# Fitting a helical minibinder to a VOC domain protein

How can a small protein cover exposed aromatic rings while also satisfying the charged loops beside them? Rings favor burial, whereas charges are costly to bury without a partner. This site on a VOC domain-containing protein from Alphaproteobacteria presents both, and a 74-residue minibinder approaches it with two helices.

Target sequence: MANYTAAARSNYFRVKNPKAFRRWCNRLNLDIIQPDEDGPESFFAITPSDDDTGCWPSFHPESDEEIDIHQELAPHLDPRDVAILMQSGHEKLRFITGFATAVHADGRTVSISLRDIYDRAREEFGQDLSITEAIY

Starting binder: NNVTLEELKRLRRKWDIAEAEYEKAKKEFDKFLDEEAHKASLEEFLRHYKHWLRYHNRYKRAERQYYRALAEFN

Predicted starting complex, target first:
Amino acid sequence: MANYTAAARSNYFRVKNPKAFRRWCNRLNLDIIQPDEDGPESFFAITPSDDDTGCWPSFHPESDEEIDIHQELAPHLDPRDVAILMQSGHEKLRFITGFATAVHADGRTVSISLRDIYDRAREEFGQDLSITEAIY
Amino acid sequence: NNVTLEELKRLRRKWDIAEAEYEKAKKEFDKFLDEEAHKASLEEFLRHYKHWLRYHNRYKRAERQYYRALAEFN
Repeated sequence: MANYTAAARSNYFRVKNPKAFRRWCNRLNLDIIQPDEDGPESFFAITPSDDDTGCWPSFHPESDEEIDIHQELAPHLDPRDVAILMQSGHEKLRFITGFATAVHADGRTVSISLRDIYDRAREEFGQDLSITEAIY
Repeated sequence: NNVTLEELKRLRRKWDIAEAEYEKAKKEFDKFLDEEAHKASLEEFLRHYKHWLRYHNRYKRAERQYYRALAEFN
């Protein structure tokens, strides 16, 4: 059953110091999607390195230290841009998960999950309706 | 200094232990997915999810430590 698998990636954003950002990505086993060149206007996107989970890291690869990837990313961001980190996951057709976080260069975040839809539906349509869980 | 045979054996045992602990954590996460995840809050889901990933991380780190040592031993 180690069949929960995820796919994760970010949008494209600029960073204050490309060399420092690449070192940070390497330390956390993050792959960079583009660019061909490192300049102050280059756009970067990240994804977890090829391992068997596909998840954003929650722990430092070389220790038991729990990390907050959003708080670690924020100081690297160019203040003109917002980073969006998305992750979906599933186990066969039995359930689907998804969550996303927007990261501001000053460390503020906004997060959503796919489960937010249930509360949103109850708010829009009324609290007494039947909403069963989307499992298969 | 080069890696000794005793250090290599120690790291292999550590990796074996981490694998067994990960397999236990994986079975616990699988059971949660089968029985509880459909009704769990996001916070409850993330607690189980992070527990699984903690042990996955420990296992992969032990694996890397062993292979680094093996490369130096050879």

No experiments support the structures or binding outcomes here; all are computed predictions. Every mutation is in the binder, and each trial is built on and compared with the best design so far.

## The acidic loop and the aromatic surface

Trial 1. Could K50Q with R68Y boost affinity for the target?

Prediction: No, it likely reduces binding greatly. Binder K50 and R68, on helix 2, form salt bridges with target E66 and E62. Both replacements are neutral, and no reliable bound structure emerges. Lost charge pairing is a plausible cause, though the two mutations cannot be separated.

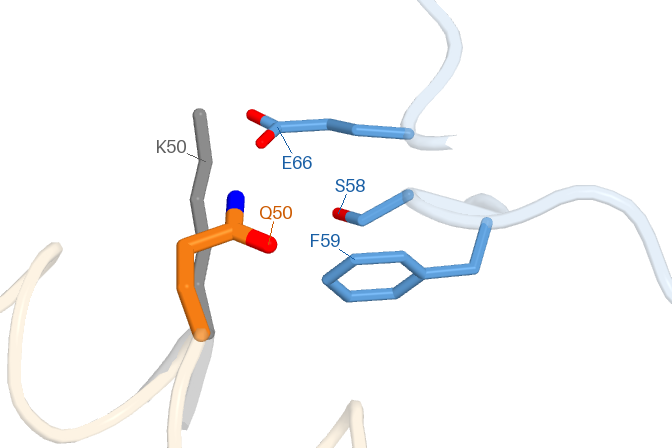
K50Q, overlaid on the earlier pose near target S58, F59 and E66, with the old side chain gray, the new one orange and target residues blue. Dashes in these pictures mark polar contacts in a single prediction; the text counts only contacts that most of the models share.

Trial 2. Should I expect K26F, F45Q and R64H to boost binding?

Prediction: No, expect a steep decline. Binder K26 only grazes the target, but F45 rests on target T97, and R64 pairs with target E62 and hydrogen-bonds to the P61 backbone. The variant's placement is uncertain, perhaps because it sacrifices both hydrophobic packing and a charge.

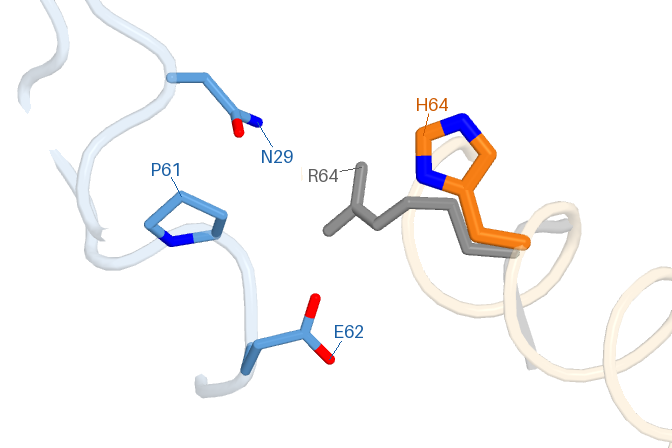
R64H, overlaid on the earlier pose near target N29, P61 and E62.

Trial 3. Do L33W and H56R make the association less stable?

Prediction: Yes, much less stable. Binder L33 lies against target F95, while H56 hydrogen-bonds to target D52. Both replacements are larger and might crowd the interface, but without a dependable pose this is conjecture. The starting design stays.

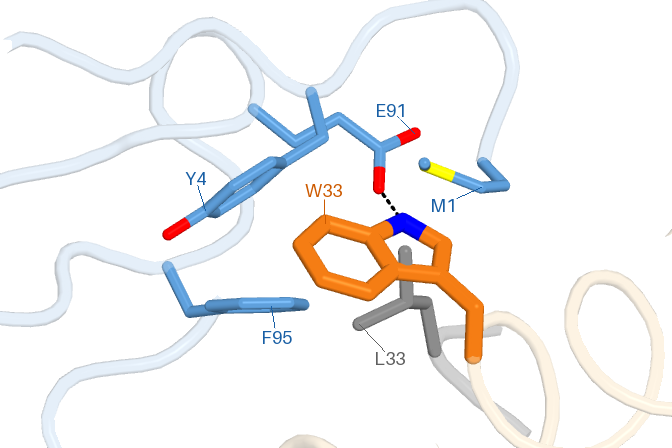
L33W beside target M1, Y4, E91 and F95.

## Helix 1 and the neighboring loops

Trial 4. Could D34R boost affinity?

Prediction: Yes, it likely boosts binding. Binder D34 forms a salt bridge with target R94 but also sits near the like-charged E91. Arginine gives up the bridge and packs along R94 instead. Relief from repulsion may outweigh the loss. D34R is carried forward.

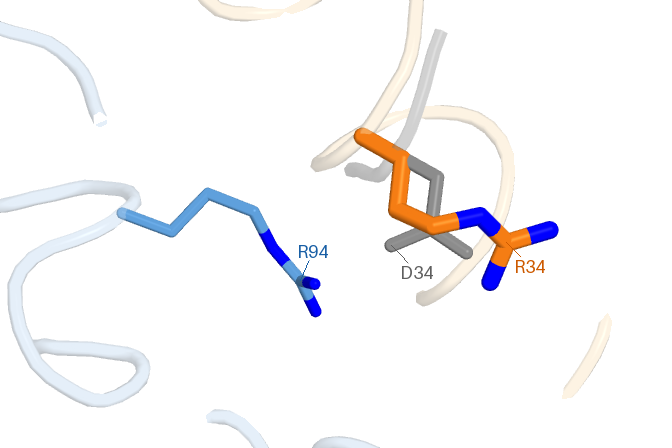
D34R beside target R94.

Trial 5. Should I expect E28Q, D30V and W52Y to boost binding?

Prediction: No, expect little change. Binder position 28 makes no lasting contact either way, and V30 settles against target A2, which D30 only brushes. Binder Y52 keeps tryptophan's packing on target Y4 and T53 but loses C55. Binder R34 gains a salt bridge to target E91 while nearing the positive R94. Gains and losses may cancel, and nothing is kept.

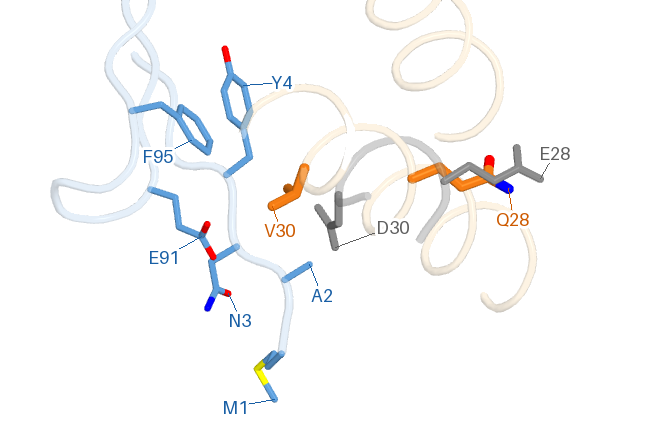
D30V and E28Q, with target M1, A2, N3, Y4, E91 and F95.

Trial 6. Does N57D make the association less stable?

Prediction: Yes, it becomes less stable. Binder N57 packs against target F59 and hydrogen-bonds to the backbone of H60 and S63. Aspartate loses those bonds and scarcely reaches F59. It probably suffers from lacking a hydrogen-bond donor and from bringing negative charge to an acidic loop.

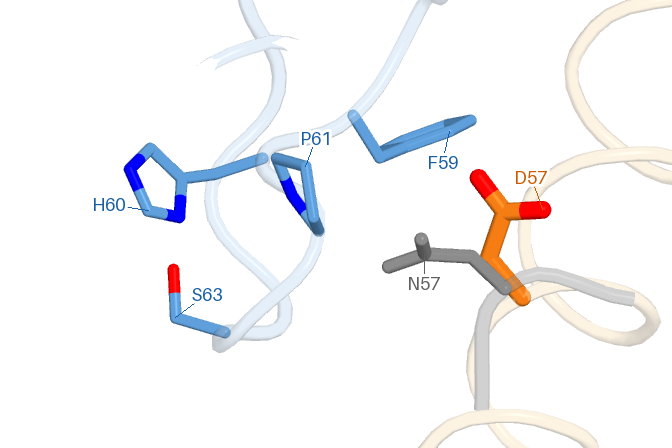
N57D beside target F59, H60, P61 and S63.

Trial 7. Could D30N, L33V and R61K boost affinity?

Prediction: Yes, they likely boost binding. Binder N30 turns a glancing contact into hydrogen bonds with target N3 and the Y4 backbone. V33 keeps leucine's packing on target Y4 and F95 and adds E91. K61 gives up arginine's links to target S63 and D64 but hydrogen-bonds to the E62 backbone. The amide at 30 is an appealing explanation, though credit cannot be divided. All three are carried forward.

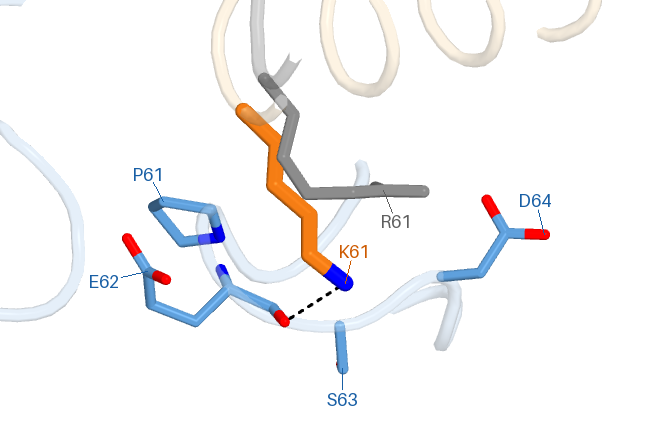
R61K beside target P61, E62, S63 and D64.

## Around target F59, D64 and Y4

Trial 8. Should I expect R54L to boost binding?

Prediction: No, expect about the same. Binder R54 packs on target F59 and bonds to both the side chain and backbone of D64. Leucine keeps only the packing, but binder N57 and K61 now engage D64, which may compensate. R54 stays.

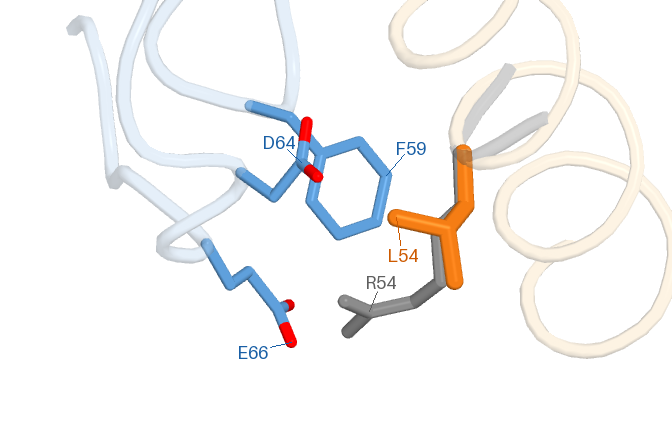
R54L beside target F59, D64 and E66.

Trial 9. Do F29S and R58Q make the association less stable?

Prediction: Yes, far less stable. Binder F29 rests against target Y4, and R58 forms a salt bridge with target D64. Serine removes the ring and glutamine the charge. No trustworthy pose remains, and either loss could be responsible.

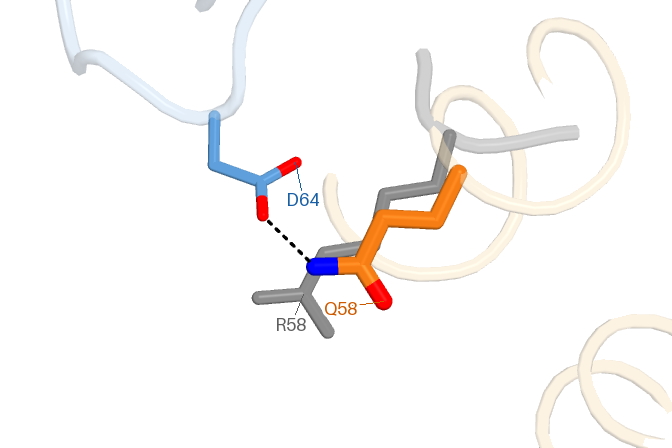
R58Q beside target D64.

Trial 10. Could R34L with H56F boost affinity?

Prediction: No, it likely reduces binding. Binder L34 still touches target R94 but loses M1. F56 extends histidine's packing to target D50, yet cannot hydrogen-bond to D52, and a nonpolar ring may suit these aspartates poorly. Binder N30 also loses its bond to target N3.

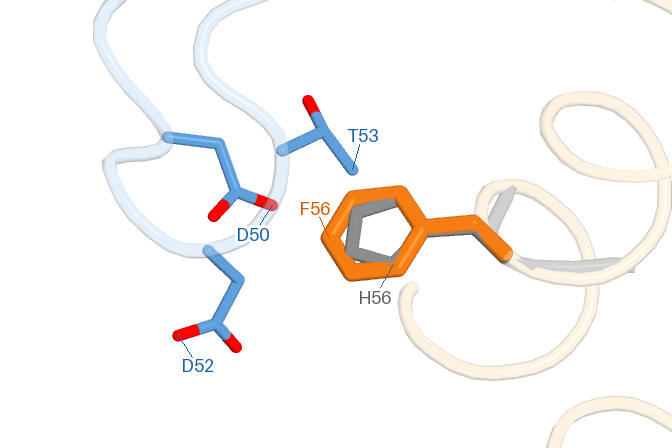
H56F beside target D50, D52 and T53.

Trial 11. Should I expect R54W to boost binding?

Prediction: No, expect no real change. Like leucine, tryptophan packs on target F59 and leaves D64 to binder N57 and K61. Extra bulk seems to earn nothing, so arginine remains.

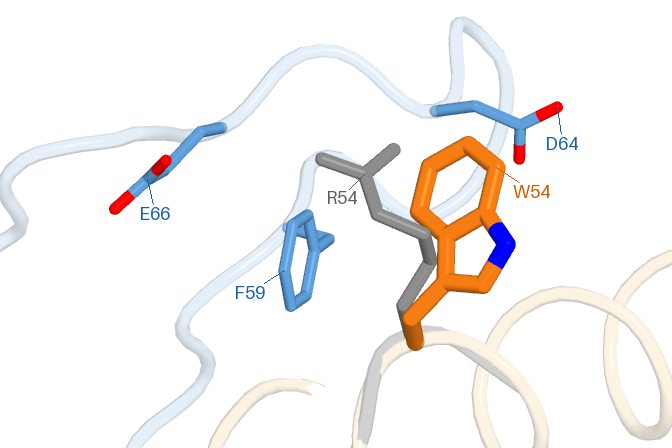
R54W beside target F59, D64 and E66.

## The target's N-terminus and strands

Trial 12. Do R34V and A37F make the association less stable?

Prediction: Yes, stability drops. Binder V34 keeps target R94 but loses M1, while F37 extends alanine's contact with target F95 to T97. Meanwhile, binder V33 loses target Y4 and E91, and binder L42 loses target F99. The ring may prop the surfaces apart, although R34V could also contribute.

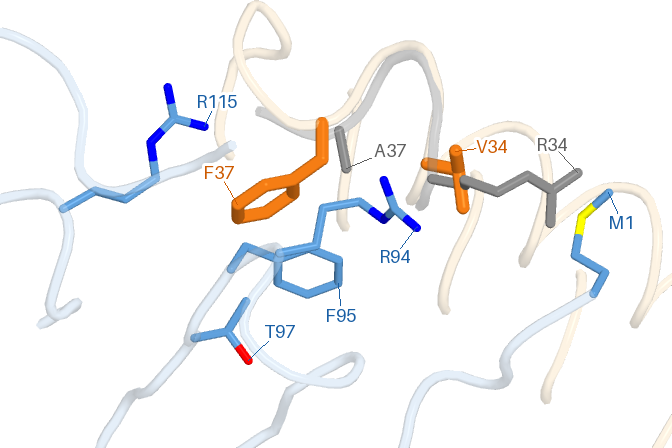
A37F and R34V, with target M1, R94, F95, T97 and R115.

Trial 13. Could N30M, R34Q and R64K boost affinity?

Prediction: No, they likely reduce binding sharply. Binder M30 packs on target N3 and Y4 without asparagine's hydrogen bonds, and Q34 loses target M1. The shorter K64 loses both the salt bridge to target E62 and the bond to the P61 backbone. Keeping a positive charge does not necessarily keep its interactions.

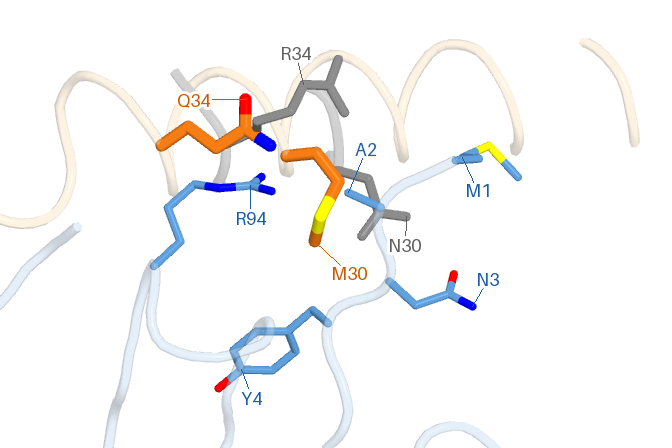
N30M and R34Q, with target M1, A2, N3, Y4 and R94.

Trial 14. Should I expect W52H to boost binding?

Prediction: No, expect a large decline. Binder W52 spans target Y4, T53 and C55, whereas histidine holds no stable contact. Neighboring binder L53 also loses target F59. Since tyrosine is tolerated in trial 5, this position probably needs a ring larger and less polar than histidine's.

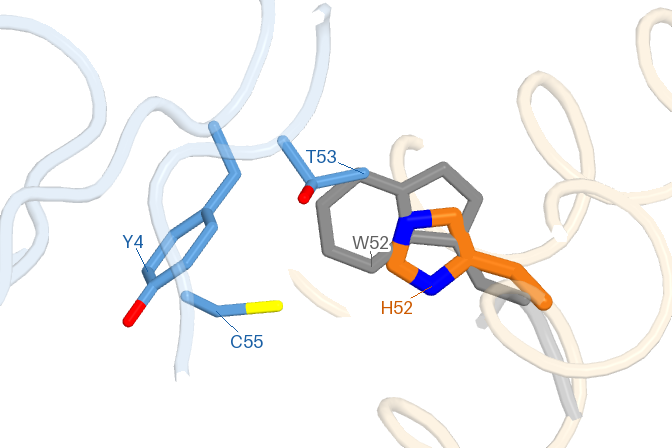
W52H beside target Y4, T53 and C55.

Trial 15. Do N30Q and A37I make the association less stable?

Prediction: Yes, it becomes less stable. Binder Q30 still bonds to target N3, but its backbone partner shifts from Y4 to A2. I37 touches target F95, as alanine does. Binder V33 and L42 lose the same packing as in trial 12, again suggesting crowding at 37, though neither trial isolates it.

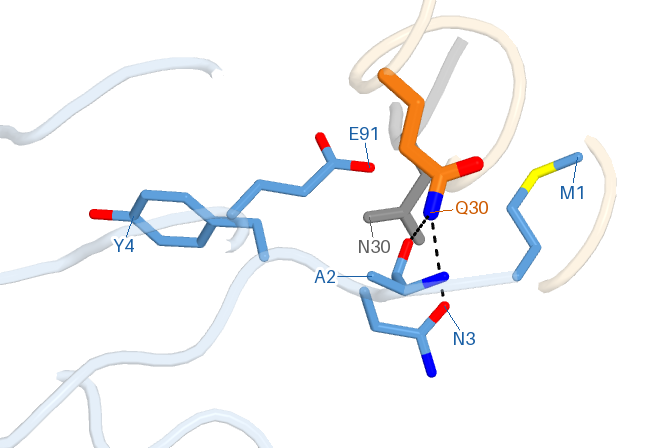
N30Q beside target M1, A2, N3, Y4 and E91.

## The center of the interface and its edges

Trial 16. Could V33T, L42V and Y49F boost affinity?

Prediction: No, they likely reduce binding greatly. The more polar binder T33 keeps target F95 but loses Y4 and E91, and the shorter V42 no longer reaches target F99. F49 still packs on target C55 but lacks the hydroxyl that bonds to Q87. Any of these losses could matter.

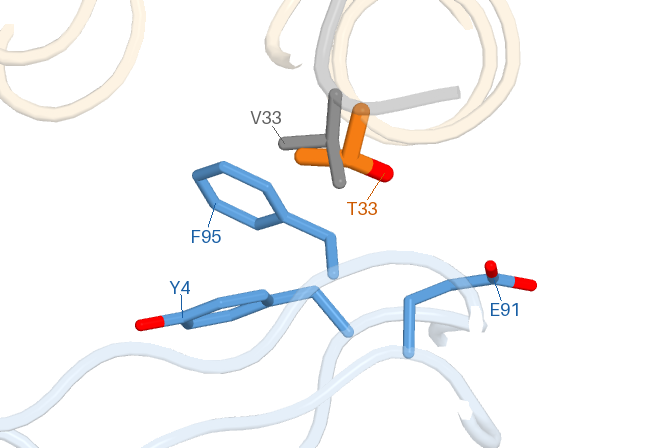
V33T beside target Y4, E91 and F95.

Trial 17. Should I expect K26Y and Y49Q to boost binding?

Prediction: Yes, a boost is likely. Where binder K26 only skims target N3, tyrosine packs against it and hydrogen-bonds to the Y4 backbone. Q49 preserves tyrosine's contact with target C55 and its bond to Q87. Binder L42 and L46 gain packing on target S113 and F99, respectively, perhaps because the slimmer glutamine lets helix 2 settle. Either mutation may drive the gain, and both are carried forward.

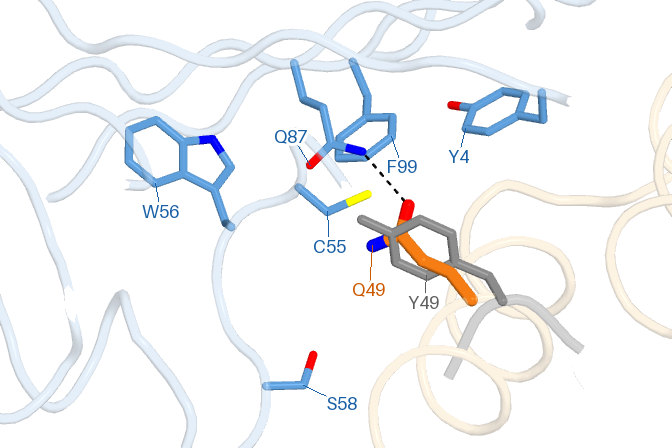
Y49Q beside target Y4, C55, W56, S58, Q87 and F99.

Trial 18. Do H38Y and H56E make the association less stable?

Prediction: No, stability is about the same. Binder Y38 keeps histidine's packing on target I135 and its backbone bond to R115, adding F95 and E133. However, E56 puts negative charge near target D52, and binder Y26 loses its hydrogen bond. These effects may offset each other, and neither mutation is kept.

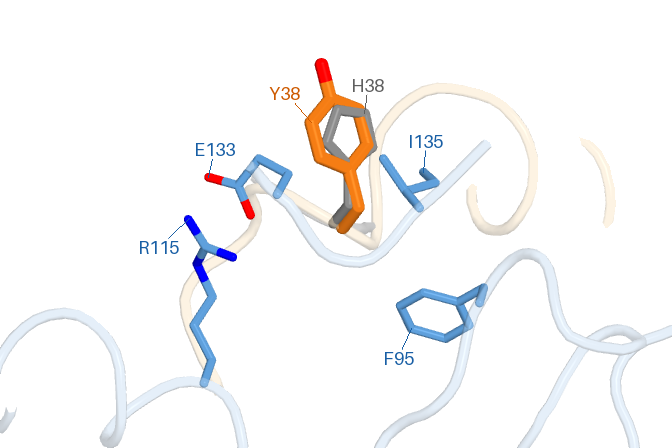
H38Y beside target F95, R115, E133 and I135.

Trial 19. Could R54G boost affinity?

Prediction: No, binding likely stays level. Binder R54 now packs on target F59 and pairs with E66. Glycine gives up both interactions and tends to weaken helices, so the contacts do not explain this tolerance. Together with leucine and tryptophan, it suggests that side chain 54 matters little. R54 stays.

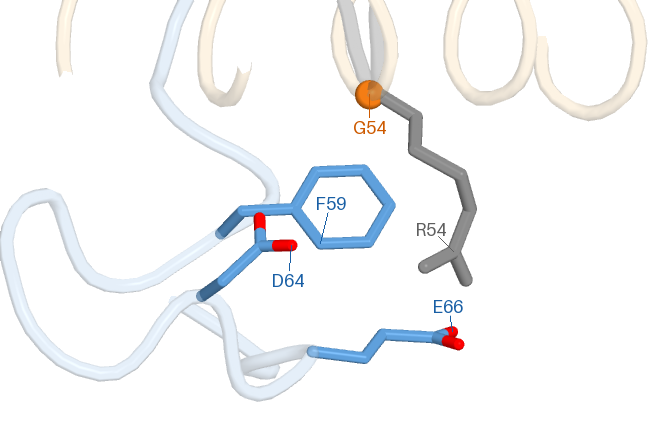
R54G beside target F59, D64 and E66.

## What this target wants

The best design overall comes from trial 17 and carries K26Y, D30N, L33V, D34R, Y49Q and R61K. Its interface is modelled with confidence, and it is predicted to bind far better than the start.

Final binder: NNVTLEELKRLRRKWDIAEAEYEKAYKEFNKFVREEAHKASLEEFLRHQKHWLRYHNRYKKAERQYYRALAEFN

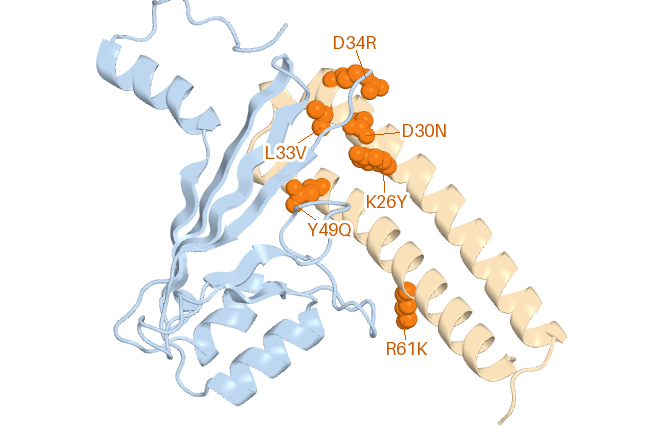
The final complex, with the target pale blue, the binder pale orange and side chains that differ from the start as orange spheres.

The predictions favor a hydrophobic center. Binder W52 covers target Y4, T53 and C55, and the single mutation W52H argues for a large aromatic there. Binder F29, V33, L42, F45, L46 and L53 supply further packing across target Y4, F59, F95 and F99.

Around that center, they favor well-placed hydrogen bonds: binder Y26 and N30 to the target's N-terminal segment, a polar side chain at 49 to target Q87, and N57 to the target's H60 backbone. Binder K50, R58, R64 and R68 meet the target's acidic E62, D64 and E66 with positive charge, although their individual contributions are not isolated. Position 54 is permissive.

The predictions disfavor aspartate at binder positions 34 and 57, and histidine at 52. More tentatively, since the evidence comes from combined mutations, they favor keeping arginine at 34 and avoiding bulk at 37.